# Editing a minibinder against a Fido domain protein

The target is a Fido domain-containing protein from Myxococcus fulvus.

Target sequence: MGQPASYAALLSMERLKELNARALRRSAQPIHPGQSHFDDAEATLGNAWTATMYDVAGEEMPEIVFGSYVLYYFATKQVFPDANKRTGWYAFLDVLATIDVTVNASDDEAAKFVMDIANKVIADVEGIVGWVMPRLVELKRTPVLVPTGATKLQSI

Starting binder sequence: DDDDDDDDEDIAALFQAVRRAAESGDDDDEDEVARRLKRILRFNGISIRRLVRKLIKKHFEKYDVSRLEAFRMIRLLRRLARRVKRELDRE

This is the structural model for those sequences.
């Protein structure tokens, strides 16, 4: 079965490149991935979508599962030259946003979670879904640009 | 016209048990789901995928289950069904 183009509505390659660039801006060493890394990233999204379709059997909410496979692959593999864990986390949140949900977790909790995935303490997508499910909340965005001080940071 | 009234009663009871367990998280509620799953899987030979499809077709739309609630219920059901099926394979 061929890859449906519908995963692009959840996360496009253009958006993924933008998320990696954003993740890299927090690094002292900006890196421009070569074409082979973009091919690797596109293959990674395709593999995540294929795994999702097998996992959900076509009858479940694929967005959470797809985001979880994307996060898993980016946390455990060297897809881009740098910032793969942070890129994976940003991509995960973006996919969740397509269904108006996000993760209620502090920056420290999220960082530990992604490191647990990278270190195989959380060893598969079912473990990711299990950590995420009790933390899912509706996404409420208010585009207020006034700083409020010691409030919790936006997701990583 | 109902095609599988006896199966429909078992599926309806499973739906209610799964909804309760997904909401509460209690071990006792999960035990009830597992008991009902064992009965259905033993008697019907139905695959987990087909069981999930029957729940969606017959009950999720009827009871206006939200997408997120449905996701919680389906993931719980699949986890428990895999466990129960392993137990049945040992018998």
């Amino acid at each position: 079965m061929g890859q449906p183009a519908s995963y692009a509505a959840l996360l496009s390659m253009e958006r993924l490149k933008e998320l990696n660039a954003r993740a890299l801006r927090r690094s002292a060493q900006p890196i421009h991935p070569g074409q082979s890394h973009f091919d690797d990233a596109e293959a990674t999204l395709g593999n995540a979508w294929t795994a999702t379709m097998y996992d959900v059997a076509g009858e479940e909410m694929p967005e959470i599962v797809f985001g979880s496979y994307v996060l898993y692959y980016f946390a455990t593999k060297q897809v881009f030259p740098d910032a793969n864990k942070r890129t994976g986390w940003y991509a995960f949140l973006d996919v969740l946003a397509t269904i108006d949900v996000t993760v209620n977790a502090s920056d420290d909790e999220a960082a530990k979670f992604v490191m647990d995935i990278a270190n195989k303490v959380i060893a598969d997508v079912e473990g990711i879904v299990g950590w995420v499910m009790p933390r899912l909340v509706e996404l409420k965005r208010t585009p207020v640009l006034v700083p409020t001080g010691a409030t919790k940071l936006q997701s990583i | 016209d109902d095609d599988d009234d006896d199966d429909d009663e078992d599926i309806a009871a499973l739906f209610q048990a799964v909804r309760r367990a997904a909401e509460s998280g209690d071990d006792d509620d999960e035990d009830e789901v597992a008991r009902r799953l064992k009965r259905i899987l033993r008697f019907n030979g139905i695959s987990i995928r087909r069981l999930v499809r029957k729940l969606i077709k017959k009950h999720f739309e009827k009871y206006d289950v939200s997408r997120l609630e449905a996701f919680r219920m389906i993931r719980l059901l699949r986890r428990l069904a895999r466990r129960v099926k392993r137990e049945l394979d040992r018998e």

Every structure and binding outcome below was predicted by computer, and none was measured.

## 1. R83K

R83, on the binder's fourth helix, had no stable contact with the target. Replacing it with lysine was predicted to impair binding, so the starting design remained the reference. The variant could not be placed reliably on the target, a result that the contacts did not explain.

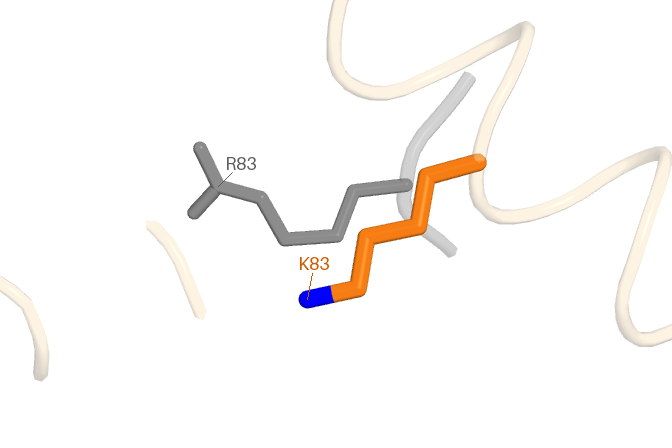
R83K, with no target residue near enough to draw; close-ups show old side chains in gray, new ones in orange and target residues in blue. Only one of the repeated predictions is pictured each time, with dashes for its possible hydrogen bonds; some don't hold up in repeat predictions, and the text doesn't count them.

## 2. R49K/R53E/R67Y/R75W

On binder helix 3, R49 rested against target A57 and R53 formed a salt bridge with target E59. On helix 4, R67 paired with the target's E63 and touched its M61, while R75 paired with its D55, E60 and E126.

Predicted binding was impaired, and no dependable binding mode emerged. Three salt-bridging arginines had gone at once, and the glutamate at binder position 53 may have repelled target E59.

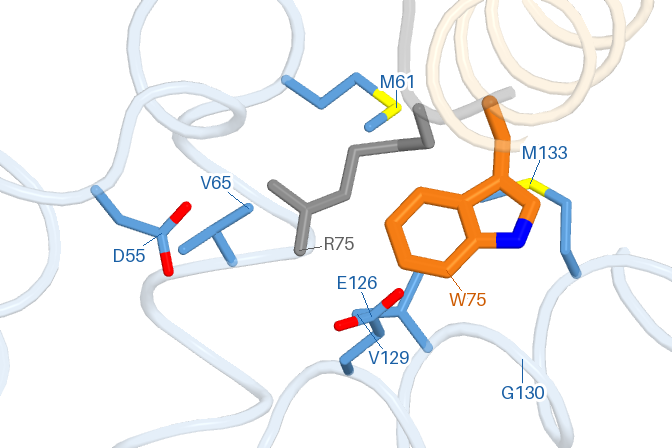
R75W with target D55, M61, V65, E126, V129, G130 and M133.

## 3. R53H/R67W/R72S/R75L

This variant replaced the same three salt-bridging arginines, along with binder R72, which lay against target M133 and hydrogen-bonded to its backbone. It was predicted to impair binding, and its position on the target was uncertain. Losing so much positive charge opposite an acidic surface was a plausible cause, though no one edit could be blamed.

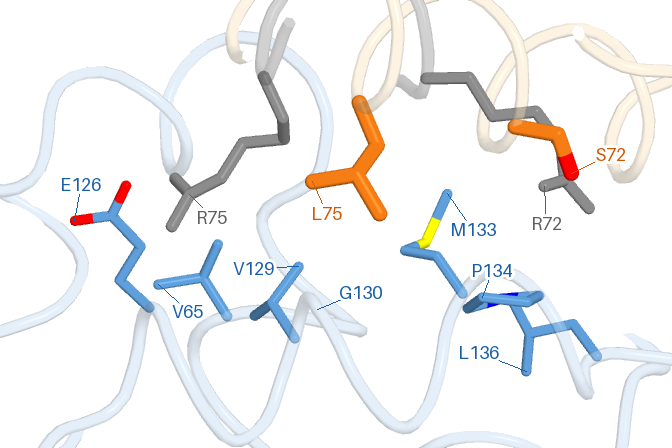
R75L and R72S with target V65, E126, V129, G130, M133, P134 and L136.

## 4. I74M

I74, on binder helix 4, packed against target E60. Methionine here was predicted to impair binding and left the complex poorly defined. Both side chains are hydrophobic, and the contacts offered no clear reason for the loss.

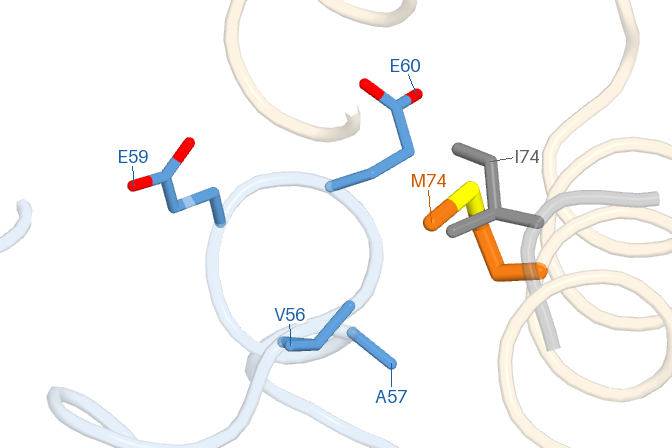
I74M with target V56, A57, E59 and E60.

## 5. R53A/I56Y/L68Q/R72E

Binder R53 and I56 both met target E59. Binder L68 grazed the target's M61, I64 and L136, and R72 held the backbone of its M133.

Together, the edits were expected to impair binding, and the variant found no convincing placement. They removed a salt bridge, put a polar amide beside hydrophobic residues and exchanged a hydrogen-bond donor for an acid, any of which could have mattered.

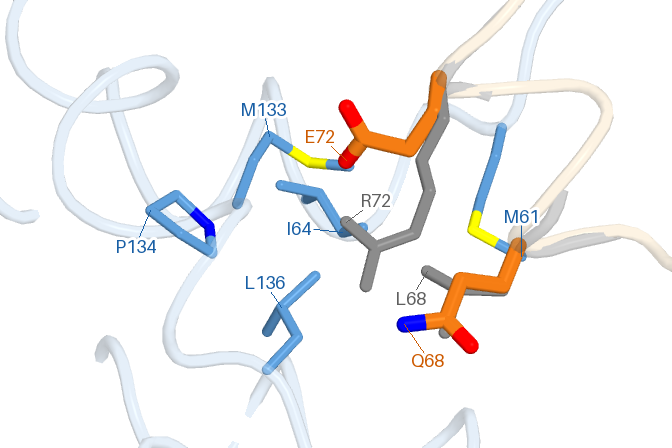
L68Q and R72E, overlaid on the reference pose, with target M61, I64, M133, P134 and L136.

## 6. R78W

From binder helix 4, R78 formed salt bridges with target D55 and E60 and hydrogen-bonded to the D55 backbone. The prediction for tryptophan was impaired binding, with no trustworthy arrangement of the two proteins. The bulky ring may have fitted too poorly in this design to repay the lost polar contacts.

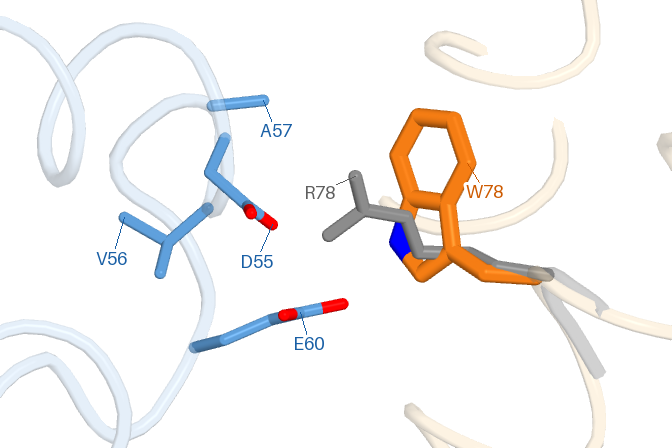
R78W, overlaid on the reference pose, with target D55, V56, A57 and E60.

## 7. I56R/L68I/R75F

Binder I56 leaned on target E59, and L68 only brushed target M61, I64 and L136. Binder R75 sat among the target's acidic D55, E60 and E126.

This combination was predicted to improve binding greatly, and it became the reference. The binder shifted on the target. Its F75 lay against E126, V129, G130 and M133 of a target helix, its I68 packed on target strand residues V101, L136, V137 and E138, and its R56 just reached target E60.

Unedited binder residues also changed partners. R67 left target M61 and E63 for E138 and the I99 backbone, R49 moved from target A57 to E59, and F71 gained target I99. Better coverage of hydrophobic surface probably helped, since the small G130 leaves room for a ring beside V129 and M133. The three edits' contributions could not be separated.

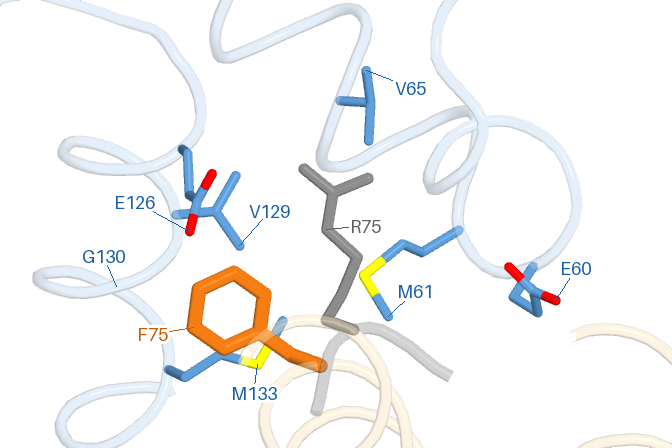
R75F with target E60, M61, V65, E126, V129, G130 and M133.

## 8. R82A

In the new reference, R82 on binder helix 4 formed a salt bridge with target E126. Trimming it to alanine left predicted binding essentially unchanged, and the edit was not kept. A82 made no lasting contact, while binder F71 picked up target L136. The salt bridge appeared dispensable, as ion pairs at the edge of an interface often are.

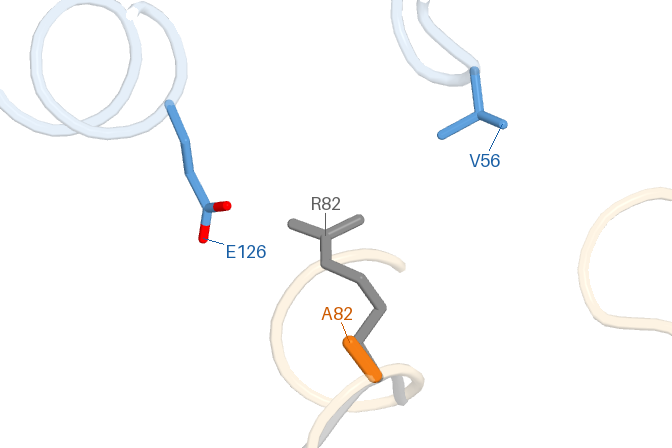
R82A with target V56 and E126.

## 9. R56L/I68T/R72F/R82T

Binder R56 skimmed target E60, I68 covered the target's strand residues, and R82 paired with target E126. Binder R72 hydrogen-bonded to the backbone of target M133, P134 and L136.

The edits were predicted to impair binding severely, leaving no reliable model of the complex. Phenylalanine cannot reproduce arginine's side-chain hydrogen bonds, and threonine is more polar than isoleucine. These seemed likelier causes than the loss of R82, which had been tolerated alone.

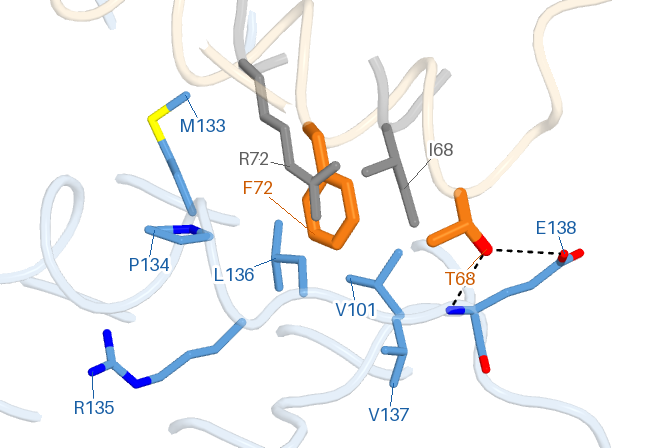
R72F and I68T with target V101, M133, P134, R135, L136, V137 and E138.

## 10. R67N

Binder R67 made a salt bridge with target E138 and a hydrogen bond to the backbone of target I99. This single edit was predicted to impair binding sharply. N67 kept no persistent contact with the target. Short and uncharged, asparagine probably could neither reach those partners nor offer useful packing in exchange.

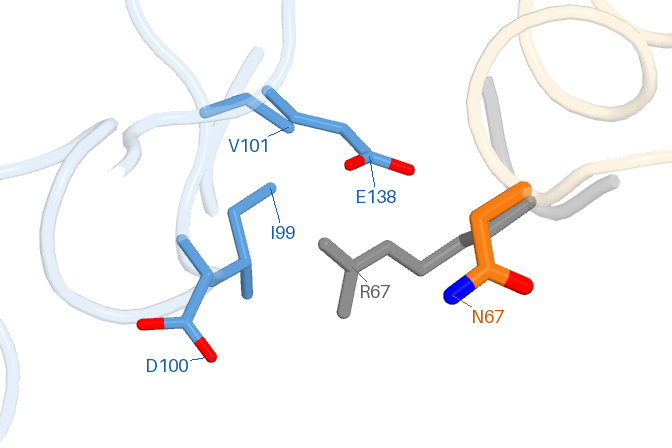
R67N with target I99, D100, V101 and E138.

## 11. R56M/F71Y/R72Q/F75R

Binder F71 nestled among target M61, I64, I99 and M133, and F75 covered the target helix around G130. Binder R72 gripped the backbone near target P134, while R56 lightly touched target E60.

Modelled binding was badly impaired, and the binder's placement became uncertain. Adding a hydroxyl at position 71 and a charge at 75 probably suited the hydrophobic patch poorly, and the shorter Q72 may have missed the backbone.

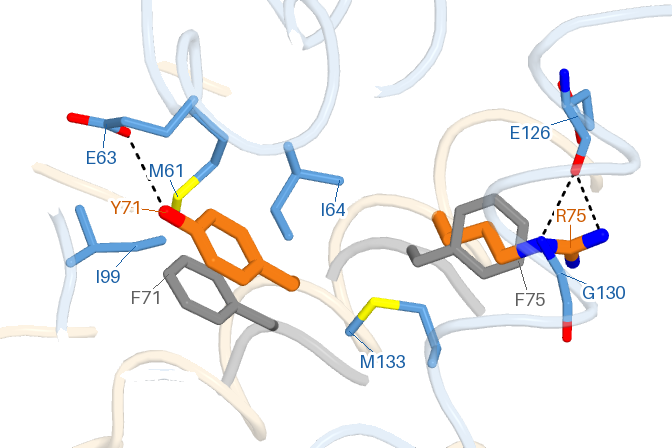
F71Y and F75R with target M61, E63, I64, I99, E126, G130 and M133.

## 12. V52K/R67F/I68V/F71V

V52, on binder helix 3, made only glancing contact with target E60. Binder R67 held target I99 and E138, I68 lay on the target's strands, and F71 occupied the hydrophobic patch.

Predicted binding stayed about level, and the reference was retained. K52 formed a salt bridge with target E59, and F67 packed on target I99 and V101. The smaller V68 lost target V101, while V71 lost I64 and I99 but gained L136. Binder F75 moved away from target E126 and G130 toward M61, I64 and V65.

The new contacts may have offset those lost. Position 67 evidently tolerated a large nonpolar side chain, at least alongside these edits.

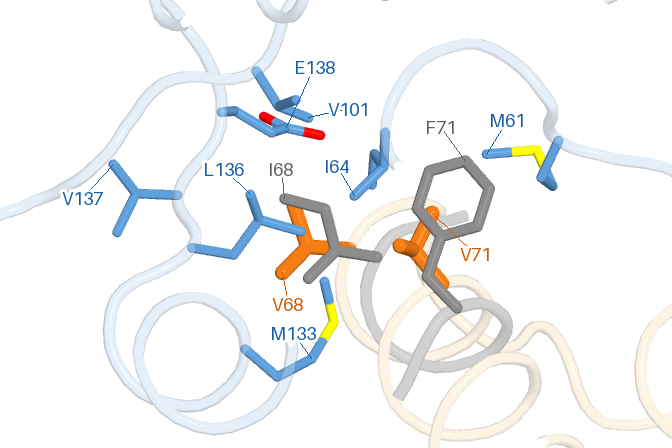
F71V and I68V with target M61, I64, V101, M133, L136, V137 and E138.

## 13. R67Q/F71I/R78K

Binder R67 linked target I99 and E138, F71 sat in the hydrophobic patch, and R78 now paired with target E59 and E60. The variant was predicted to impair binding heavily.

Q67 kept the hydrogen bond to target I99 but lost the salt bridge. I71 traded target I99 for L136, and K78 turned to target D55 and A57. Binder F75 again left target E126 and G130. That drift had also accompanied an unchanged prediction in variant 12, so the missing salt bridge, with no ring at 67 to compensate, was a likelier contributor.

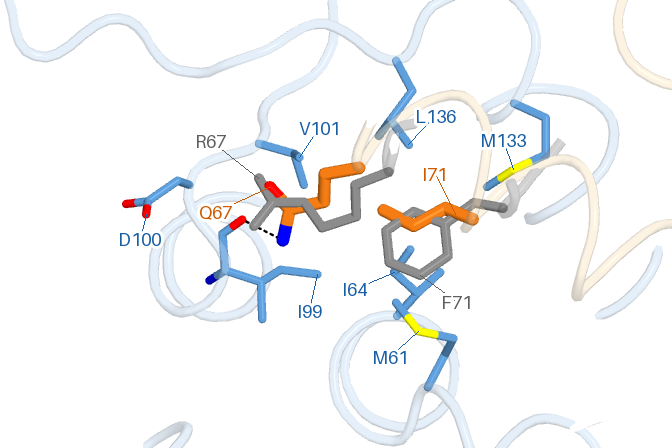
F71I and R67Q with target M61, I64, I99, D100, V101, M133 and L136.

## 14. R56A/R67N/F71E/R82Y

These edits replaced the binder's R56 near target E60, R67 at target I99 and E138, F71 in the hydrophobic patch, and R82 at target E126. They were computed to impair binding greatly, and no credible docked arrangement was found. R67N had been damaging by itself, and a carboxylate among hydrophobic residues at position 71 probably added a further cost.

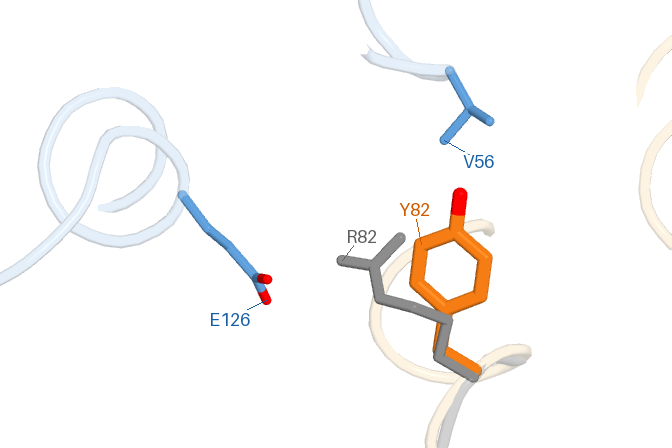
R82Y, overlaid on the reference pose, with target V56 and E126.

## 15. R78F

Binder R78 formed salt bridges with target E59 and E60. Phenylalanine in its place was predicted to improve binding, and this variant became the reference.

F78 packed against target loop residues V56 and A57 and against E60. Binder F71 also gained target L136, and F75 gained target M61. Covering the nonpolar loop was apparently worth more than the ion pairs. Tryptophan had fared differently in variant 6, perhaps because it is larger or because the binder had not yet shifted.

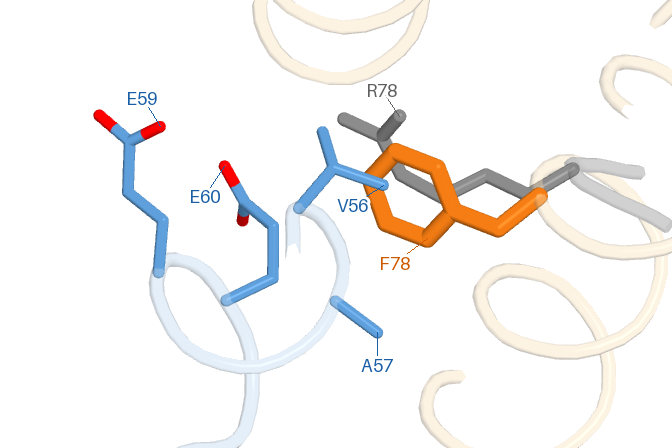
R78F with target V56, A57, E59 and E60.

## 16. I74M

Binder I74 packed on target E60, as it had at the start. This time methionine had little effect on predicted binding, and it was not adopted. M74 reached both E60 and M61 of the target, but binder V52 lost target E60 and F75 lost target M61, so the changes may have cancelled. The contrast with variant 4 suggested that an edit's effect depended on the surrounding design.

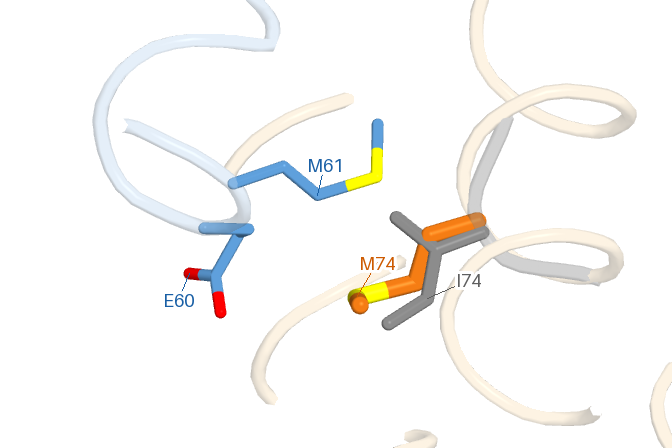
I74M with target E60 and M61.

## 17. V52Q/R67K/F75W

Binder V52 rested on target E60, and R67 bonded to target I99 and E138. Binder F75 covered target M61, E126, V129, G130 and M133.

The three edits were predicted to impair binding and were dropped. Q52 and W75 kept their predecessors' partners, so the larger ring reached nothing new. K67 still hydrogen-bonded to target I99 but no longer paired with E138, and binder R79 lost target E126. As with glutamine at 67, the lost salt bridge was a plausible, though not isolated, cause.

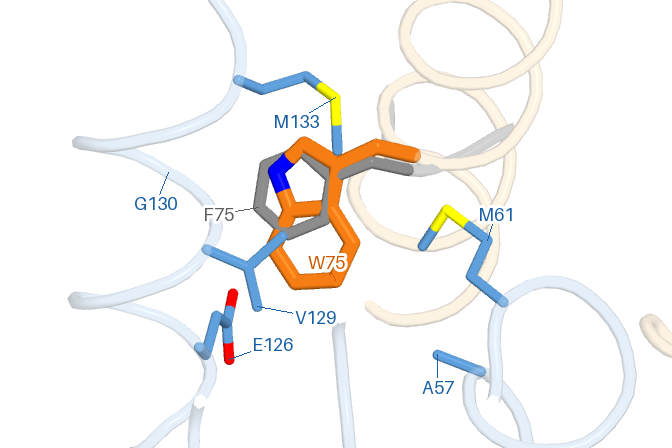
F75W with target A57, M61, E126, V129, G130 and M133.

## 18. R49K/H59F/I74M/R79K

On binder helix 3, R49 paired with target E59, and H59 had no regular contact with the target. On helix 4, I74 touched target E60 and R79 touched target E126.

This set was predicted to improve binding and became the reference. K49 gave up the salt bridge and packed on target V56, F59 made no stable contact, and K79 stayed on target E126. M74 spanned target E60 and M61, with the same losses at binder V52 and F75 as in variant 16. Since I74M alone had been neutral there, the gain probably involved the other edits, but the contacts did not reveal how.

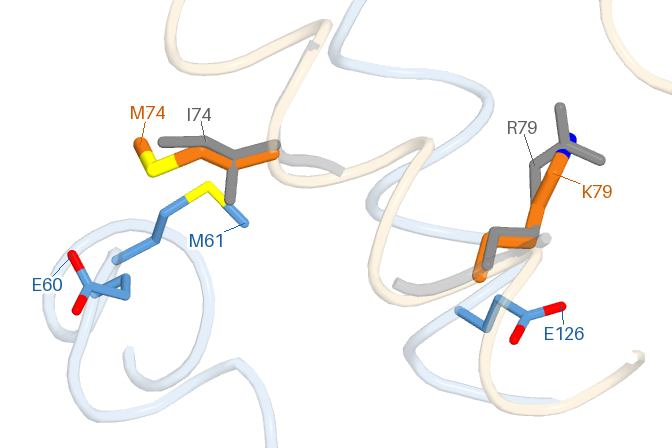
I74M and R79K with target E60, M61 and E126.

## The final design

Variant 18 was the best overall, combining I56R/L68I/R75F, R78F and R49K/H59F/I74M/R79K. It was predicted to bind far better than the starting design, with a confidently modelled interface.

Final binder sequence: DDDDDDDDEDIAALFQAVRRAAESGDDDDEDEVARRLKRILRFNGISIKRLVRKLRKKFFEKYDVSRIEAFRMMFLLFKLARRVKRELDRE

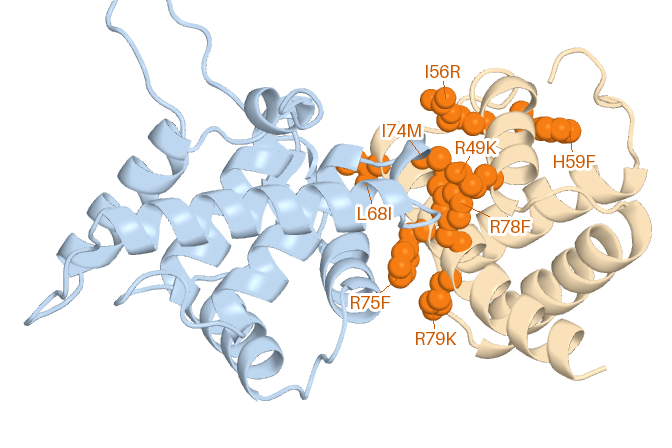
The whole final complex, with the target in pale blue, the binder in pale orange and side chains that differ from the start as orange spheres.

## What the predictions favored for this target

The predictions favored hydrophobic side chains along binder helix 4. F71 covered target M61, I64, I99, M133 and L136, F75 lay over target V129, G130 and M133, and I68 met the target strand from L136 to E138. Smaller valines at 68 and 71 were tolerated in one combination. F78, against target V56 and A57, was the only edit predicted to improve binding on its own, while position 74 accepted isoleucine or methionine once the binder had shifted.

Two binder arginines supplied polar anchors. R67 reached target E138 and the backbone of I99 and D100, and phenylalanine was its only replacement in a variant that held level. R72 bonded to the backbone of target M133, P134 and L136. Every variant lacking it had weaker predicted binding, though all carried other edits. On helix 3, R53 and R56 complemented target E59 and E60, whereas the salt bridge from helix 4's R82 appeared optional.

The predictions argued against a short polar residue at binder position 67. Less directly, they disfavored polar or charged replacements at 68 and 71, a return to arginine at 75, and stripping several salt bridges at once. Tryptophan at 75 or 78 never appeared in an improved variant. Although this face of the target is rich in acids, the favored design covered its nonpolar patches with hydrophobic side chains and placed positive charge around them.